# Swapping side chains on a minibinder for a Fis family transcriptional regulator

The target, a Fis family transcriptional regulator (possibly a single domain of it): MKALGKREMGRLERELVACLTDACETAKAEIVGFSWLTHRLDPEDFPGSLRITWVFEQEADKAAAVAGDAKARMLALTCQALDHAGIQLDHPAWHVRYDSEEACARVHGGDWGKRLQGH

The starting minibinder, 83 residues long: MEEEIRLLEELLEEITADERFQYMAIQIYTLIVDAKKERGFEQIYRALQRRKVVLEVEGGSERQLRLVRRLVELFARRVRAAQ

Predicted starting complex, target first:
Amino acid sequence: MKALGKREMGRLERELVACLTDACETAKAEIVGFSWLTHRLDPEDFPGSLRITWVFEQEADKAAAVAGDAKARMLALTCQALDHAGIQLDHPAWHVRYDSEEACARVHGGDWGKRLQGH
Amino acid sequence: MEEEIRLLEELLEEITADERFQYMAIQIYTLIVDAKKERGFEQIYRALQRRKVVLEVEGGSERQLRLVRRLVELFARRVRAAQ
């Protein structure tokens, strides 16, 4: 979909950020070891390029959350944020990534700019 | 707390305009929310310290560095005052 202009994409991205901020605040209160959220998108391939990364402090906390009940919760919060922002994805789960500060520190020296480029 | 919130909002604007650091936006938004609710000062401080290190290593703009350094200082005081 290439109909969106630079101005309209900026507005949509700001709305997404606001909605994901609400999801982030909720998750910080509920999910052990969860730290922050971030997203990436390519305006040339929207919404298909959208990636949302849930960042944990430790790899162990990430692994536990993904293997347990928290995974469904993270997906639900992501879908709620996408719905509020007016973004429709056929398979929202395919757009969600899980990572950790520990892994980023070990592999990329804490440089999330580099780490997120590989997502 | 008005100064901290104003500086956080300025930092958010500066990093959002900078493609290298735009990924920080949601985190900084949540720090603003927490600052307005006057909670989580230790978590805000730790997050700001991490952002400061990244901005220093990756060569953030003069404004970005001044803002984050001032914010780290201000929230360090909030953490000490709450103990």
């Amino acid at each position: 979909m290439k109909a969106l202009g630079k101005r309209e994409m900026g507005r949509l991205e700001r709305e997404l950020v606001a909605c994901l901020t609400d999801a982030c605040e909720t998750a910080k209160a509920e999910i052990v070891g969860f730290s922050w959220l971030t997203h990436r998108l390519d305006p040339e391939d929207f919404p298909g390029s959208l990636r949302i990364t849930w960042v944990f402090e430790q790899e162990a906390d990430k692994a536990a959350a993904v293997a347990g009940d928290a995974k469904a919760r993270m997906l639900a919060l992501t879908c709620q944020a996408l719905d509020h922002a007016g973004i429709q994805l056929d398979h929202p789960a395919w757009h969600v990534r899980y990572d950790s500060e520990e892994a980023c520190a070990r592999v990329h020296g804490g440089d999330w700019g580099k780490r997120l480029q590989g997502h | 707390m008005e100064e901290e919130i104003r500086l956080l909002e300025e930092l958010l604007e500066e990093i959002t305009a900078d493609e290298r650091f735009q990924y920080m936006a949601i985190q900084i938004y949540t720090l603003i929310v927490d600052a307005k609710k006057e909670r989580g000062f230790e978590q805000i401080y730790r997050a700001l310290q991490r952002r400061k290190v990244v901005l220093e290593v990756e060569g953030g703009s003069e404004r970005q560095l001044r803002l984050v350094r001032r914010l780290v200082e201000l929230f360090a005081r909030r953490v000490r005052a709450a103990q």

The site combined a target helix running from Glu13 to Lys28, a strand from Ser35 to His39, and a flank that included Glu57, Glu101 and the stretch from Gly109 to Leu116. Binder helix 2 lay against the helix and strand, while binder helix 3 faced the acidic flank. All structures and binding changes here were computed, not measured.

Each mutant was built on, and compared with, the best design up to that point, which I call the working design. Swaps always refer to the binder.

## Q27Y

If I had to sum up the prediction for Q27Y in a word, it'd be worse. Gln27, on binder helix 2, rested against the target's Trp36, and so did tyrosine. The binder picked up packing on target Val17, Ala18 and Thr21, but lost salt bridges to Lys28 and Glu57 and a contact with Glu25. Accommodating the ring may have disturbed the wider fit.

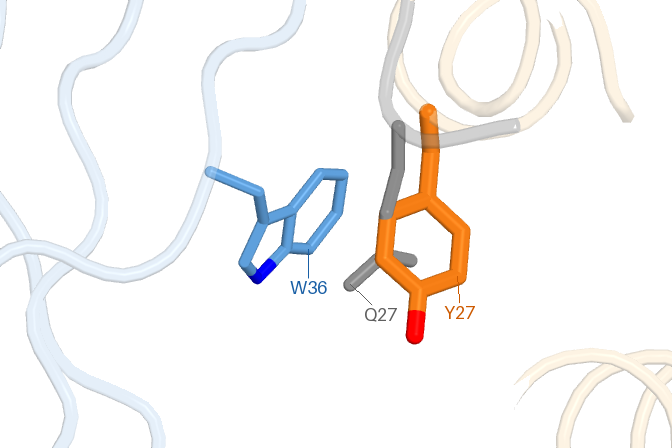
Q27Y beside target Trp36, with the old side chain in gray, the new one in orange and target residues in blue. Throughout, dashed lines are the polar contacts of just the one model drawn; a bond that most other predictions lack is treated as absent in the text.

## Y23E

When Y23E was introduced, the modelled complex was far weaker. Tyr23, on binder helix 2, had nestled among the target's Trp36, Trp112, Gly113 and Leu116, with a backbone hydrogen bond to Thr38. The mutant could not be placed reliably. Glutamate probably suited this largely nonpolar pocket poorly, since burying a charge is costly.

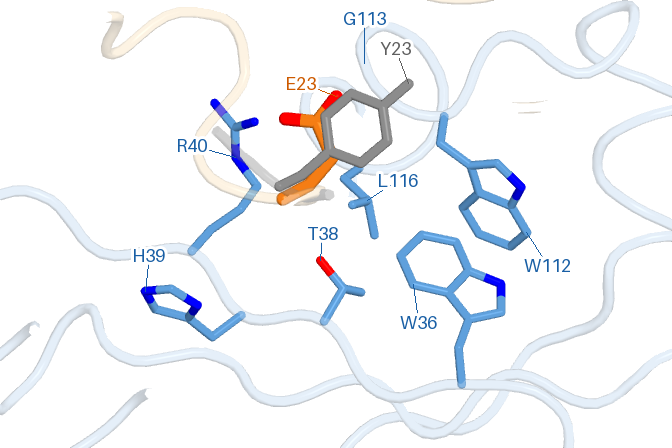
Y23E among target Trp36, Thr38, Trp112, Gly113 and Leu116.

## Q27V

The predicted effect of Q27V on binding was detrimental. Valine kept glutamine's contact with target Trp36, and the binder's Ala25 and Arg51 gained packing on target Val17 and Trp36, respectively. The contacts did not explain the drop.

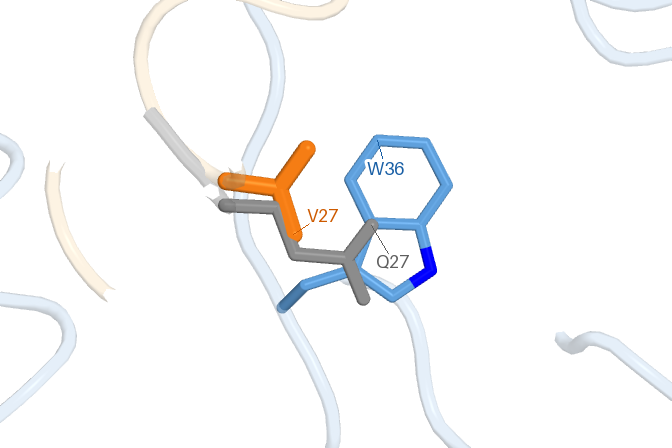
Q27V next to target Trp36.

## I26P

With I26P made, binding was expected to be far poorer. Ile26, on binder helix 2, had spanned the target's helix and strand, touching Val17, Leu20, Leu37 and Thr38. No dependable arrangement emerged for the mutant. Proline lacks the amide hydrogen a helix relies on, so it may have distorted helix 2.

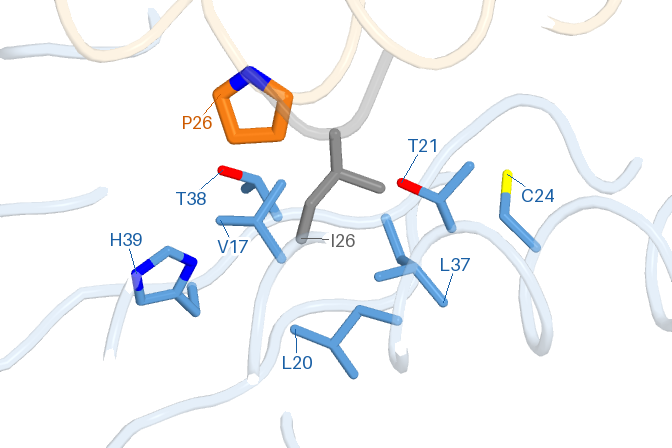
I26P facing target Val17, Leu20, Leu37 and Thr38.

## Q27Y + R46K

In the Q27Y + R46K mutant, the computed interaction was weakened. Binder Gln27 had touched target Trp36, whereas Arg46, on binder helix 3, had no consistent partner. The mutant's placement was too uncertain to read contacts from. Q27Y had already fared worse alone, and the lysine did not rescue it.

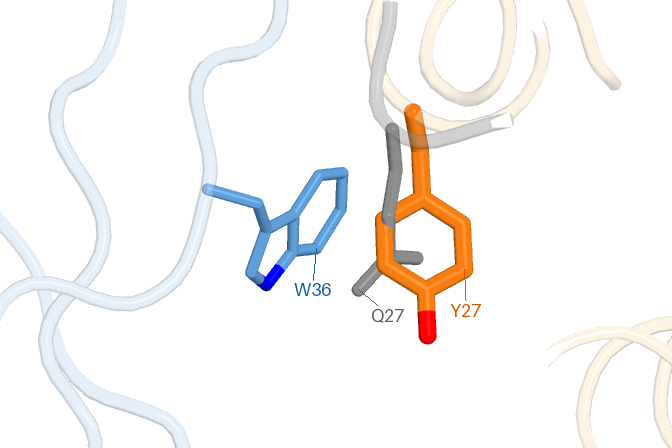
The Q27Y swap of this pair, with target Trp36.

## Y23R

My summary of the prediction for Y23R would be much worse. With the binder's tyrosine gone from the pocket around target Trp36, Trp112 and Leu116, there was again no trustworthy bound structure. Both charges had now fared badly here, which suggested that the pocket preferred a neutral aromatic ring.

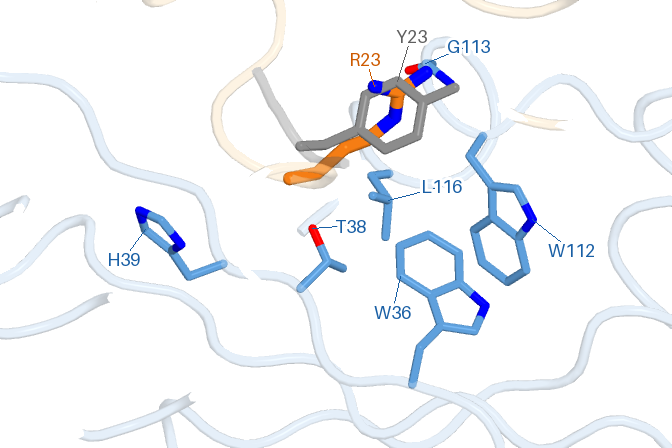
Y23R surrounded by target Trp36, Thr38, Trp112 and Leu116.

## I26W + Q43E

When I26W + Q43E was introduced, the predicted complex was far weaker, and its geometry was unresolved. Tryptophan may have been too bulky for the space binder Ile26 filled by target Leu20 and Leu37. Gln43, on binder helix 3, had no lasting target contact, but its swap was never tested alone and could have contributed.

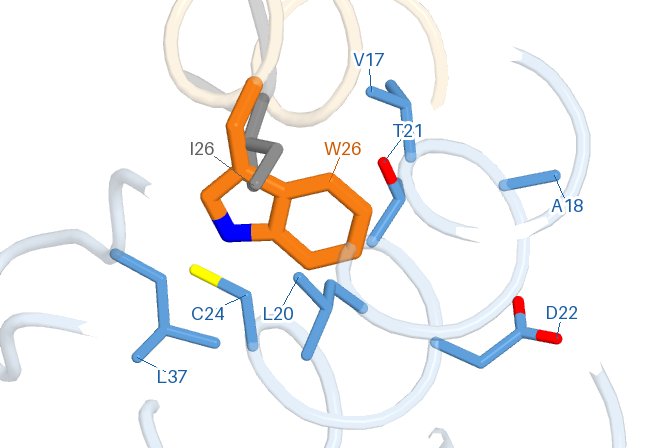
I26W laid onto the earlier design's pose, near target Val17, Leu20, Thr21 and Leu37.

## T30S

The computed effect of T30S on binding was favorable. Thr30, on binder helix 2, had pressed against the target's Thr21, Cys24 and Glu25. Serine instead formed hydrogen bonds to target Glu25 and Lys28. Dropping the methyl group plausibly gave the hydroxyl room to reach those charged partners. This mutant became the working design.

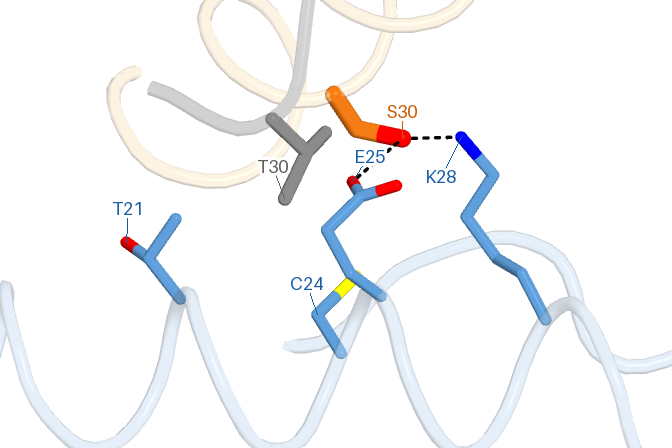
T30S with target Thr21, Cys24, Glu25 and Lys28.

## I26T + E58Q

With I26T + E58Q made, binding was predicted to be poorer. Binder Ile26 had by now settled against target Leu20, Cys24 and Leu37; threonine kept both leucines and traded Cys24 for Thr21. On binder helix 3, Gln58 removed a like-charge pairing with target Asp111 but only grazed that residue. Binder Tyr23 also lost a hydrogen bond to the backbone of target Gly113. The cost could not be pinned on either swap.

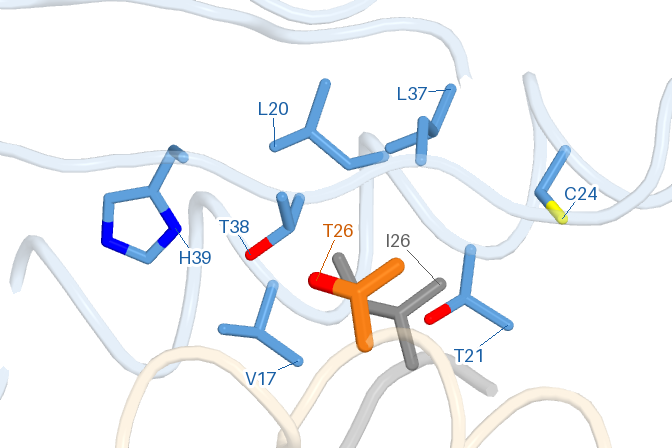
The I26T swap of this pair, with target Leu20, Thr21, Cys24 and Leu37.

## A25R

In the A25R mutant, the modelled interaction was strengthened. Ala25, on binder helix 2, had made no regular contact, while the longer arginine reached the target's Glu13 and formed a salt bridge. That apparently outweighed losing binder Arg50's salt bridge to target Glu101 and binder Tyr23's hydrogen bond to target Gly113. The swap was carried forward.

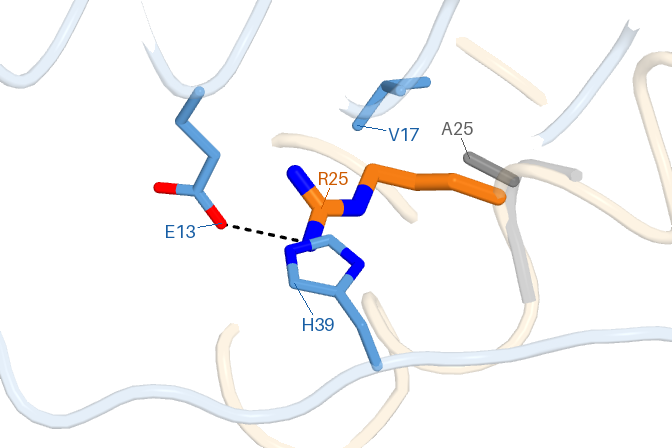
A25R near target Glu13, Val17 and His39.

## Y29R

In a word, the prediction for Y29R was better. Tyr29, on binder helix 2, had leaned on the target's Thr21. Arginine hydrogen-bonded to that threonine and packed against target Val17, so its polar tip and aliphatic stem seemed to match this mixed surface. It joined T30S and A25R in the working design.

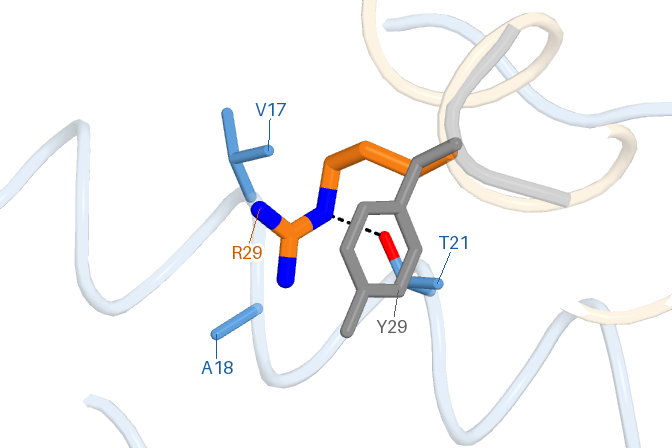
Y29R alongside target Val17, Ala18 and Thr21.

## Y45H

When Y45H was introduced, the computed complex was about as tight as before. Neither tyrosine nor histidine at this position on binder helix 3 held a contact with the target, which probably explained the indifference. The working design kept Tyr45.

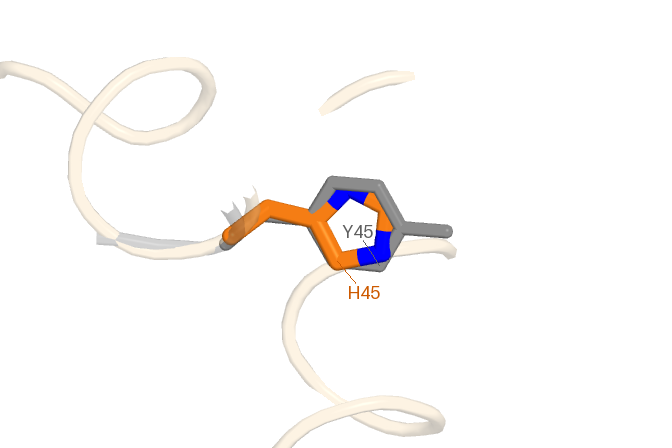
Y45H, with no target residue close enough to be drawn.

## I26T + V54S

The predicted effect of I26T + V54S was favorable. Binder Thr26 held on to target Leu20 and Leu37 but let go of Cys24. On binder helix 3, Val54 had only brushed target Gly110 and Asp111, whereas serine hydrogen-bonded to the Gly110 backbone. The binder's Arg25, Arg46 and Arg51 gained packing on target Val17, Glu57 and Trp36, respectively, while binder Arg29 left Val17.

Both swaps were kept. The new hydrogen bond was a tempting explanation, since I26T had fared worse with another partner, but neither swap was tested alone.

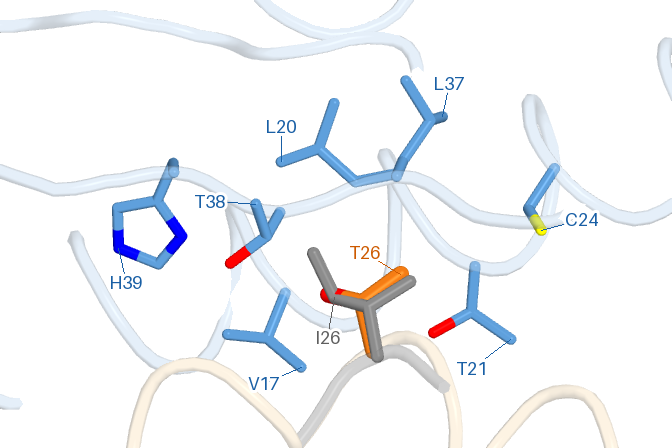
The I26T swap of this pair, amid target Val17, Leu20, Cys24 and Leu37.

## R51E + S54Q

With R51E + S54Q made, binding was expected to be much poorer. Binder Arg51 had lain against target Trp36 and formed a salt bridge with Glu101; glutamate did neither. Binder Gln54 exchanged the bond to target Gly110 for hydrogen bonds to Asp111 and the Trp112 backbone. The binder shifted, regaining its Arg50 bridge to target Glu101 but losing packing on Glu57 and Asp111. Reversing a charge beside an acidic surface was a plausible cause, though the longer glutamine may have shared the blame.

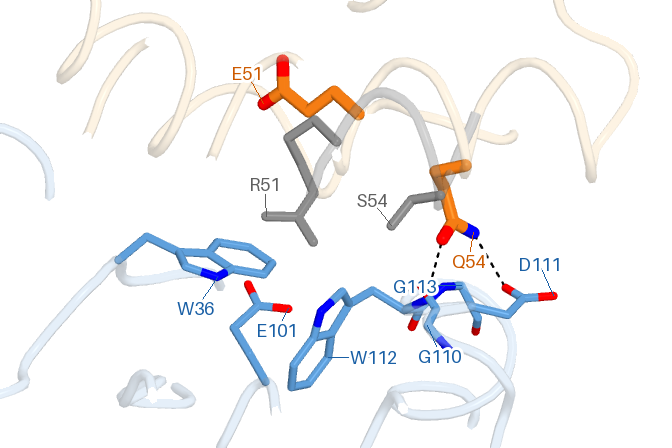
R51E + S54Q with target Trp36, Glu101, Gly110, Asp111 and Trp112.

## S30K

In the S30K mutant, the predicted interaction was greatly weakened, and no convincing docked arrangement remained. Binder Ser30 had sat against target Cys24 while bonding to Glu25 and Lys28. Lysine was probably too long for a spot where even threonine did less well than serine, and target Lys28 may have repelled it.

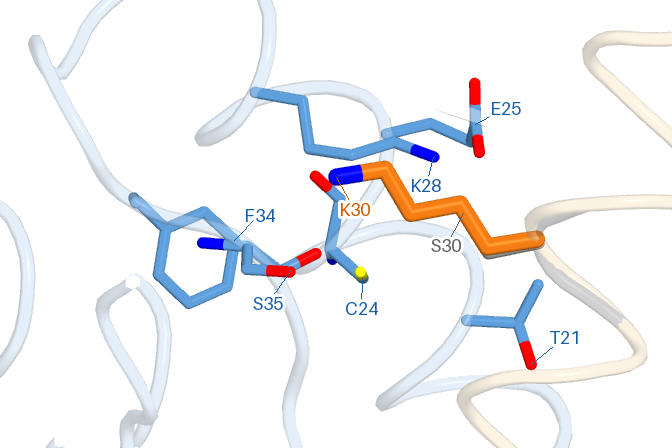
S30K laid onto the earlier design's pose, by target Cys24, Glu25 and Lys28.

## D34A

If I had to give the computed result of D34A one word, it'd be neutral. Asp34, on binder helix 2, formed a salt bridge with target Lys28 but also sat near the like-charged Glu25. Alanine hardly reached Lys28. Losing an attraction and a repulsion together may have roughly cancelled out, and the swap was not kept.

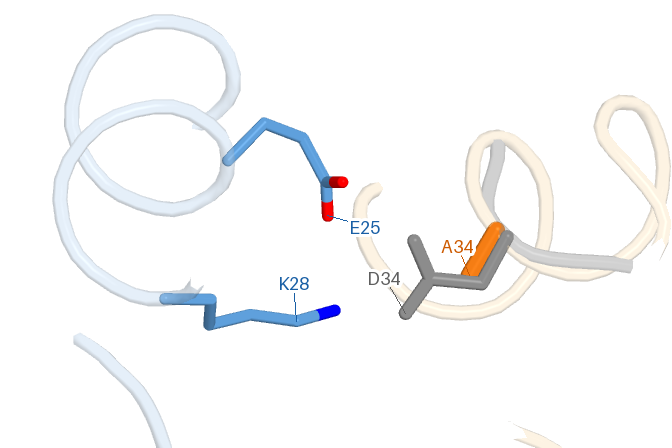
D34A opposite target Glu25 and Lys28.

## R46K + E58L

When R46K + E58L was introduced, the modelled complex was far weaker and had no well-defined orientation. In the working design, binder Arg46 touched target Glu57. Binder Glu58 lay against target Asp111, despite their like charges, and hydrogen-bonded to the backbone of Trp112 and Gly113. A leucine side chain cannot make those bonds, which offered a likely reason, although R46K could not be cleared.

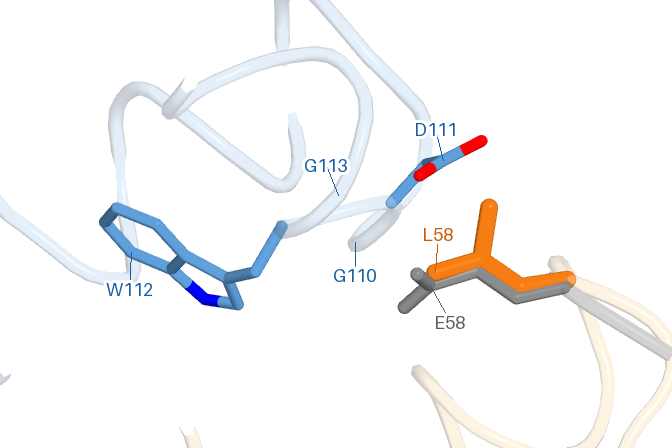
E58L laid onto the earlier design's pose, with target Gly110, Asp111, Trp112 and Gly113.

## D34Q

The predicted effect of D34Q was essentially neutral. Glutamine replaced the salt bridge to target Lys28 with a hydrogen bond and packing, and binder Arg29 gained a contact with target Ala18. As with alanine, the charge seemed dispensable. The working design retained Asp34.

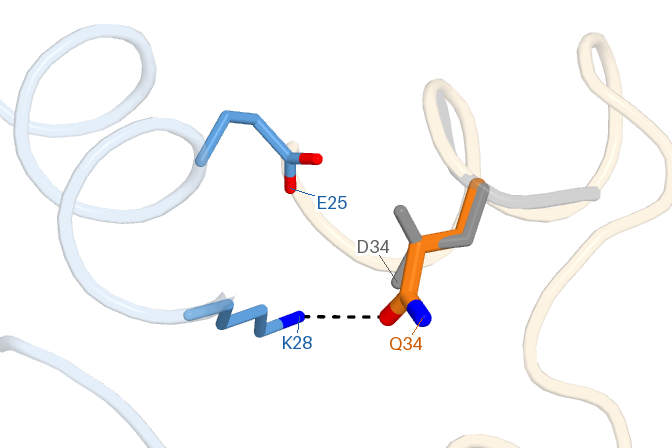
D34Q beside target Glu25 and Lys28.

## R25K

With R25K made, binding was expected to be comparable. Lysine preserved the packing on target Val17 but not the salt bridge to Glu13. That cautioned against crediting binder Arg25's value to the bridge alone, as length or general positive charge may also have mattered. Arginine stayed.

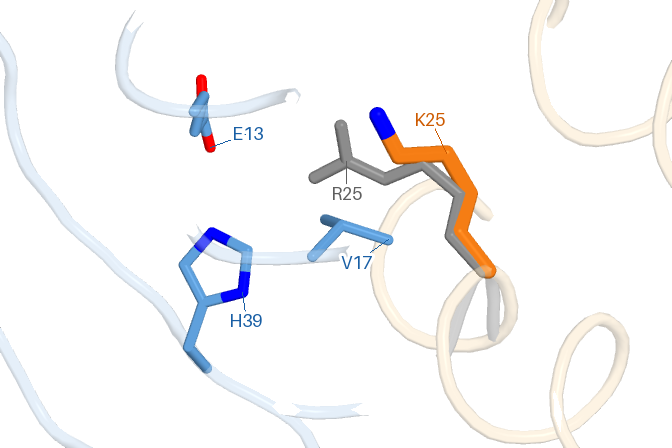
R25K close to target Glu13, Val17 and His39.

## T30S + A25R + Y29R + I26T + V54S

The best design overall carried these swaps and was predicted to bind far better than the start, with a confidently modelled interface.

Its sequence: MEEEIRLLEELLEEITADERFQYMRTQIRSLIVDAKKERGFEQIYRALQRRKVSLEVEGGSERQLRLVRRLVELFARRVRAAQ

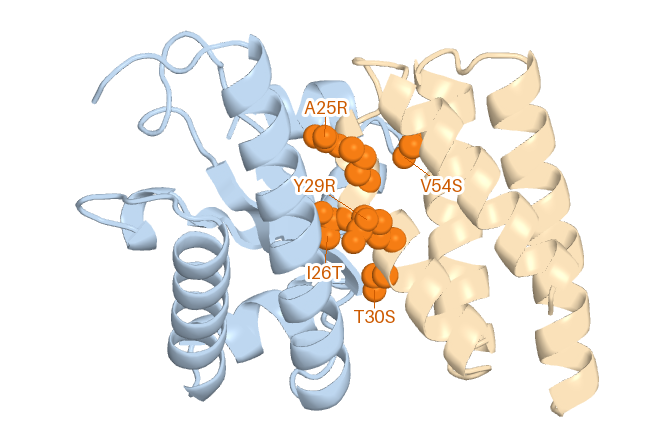
The whole final complex, with the target in pale blue, the binder in pale orange and the side chains that differ from the start as orange spheres.

## What this target wanted from a binder

On binder helix 2, the predictions favored tyrosine at 23 in the pocket formed by target Trp36, Trp112 and Leu116, a compact branched residue at 26 against Leu20 and Leu37, and glutamine over tyrosine or valine at 27. Binder position 30 did best with a small hydroxyl side chain bonding to target Glu25 and Lys28. Long positive side chains suited binder positions 25 and 29, facing target Glu13, Val17 and Thr21.

On binder helix 3, they favored arginines toward target Glu57 and Glu101, with Ser54 and Glu58 bonding to the target backbone at Gly110, Trp112 and Gly113. That evidence came from paired swaps, so it was less certain for any single residue.

Binder positions 34 and 45 tolerated the swaps tried. The predictions argued most clearly against a charge at 23, proline at 26 and lysine at 30. They also strongly disfavored the pairs that put tryptophan at 26, an acid at 51 or leucine at 58.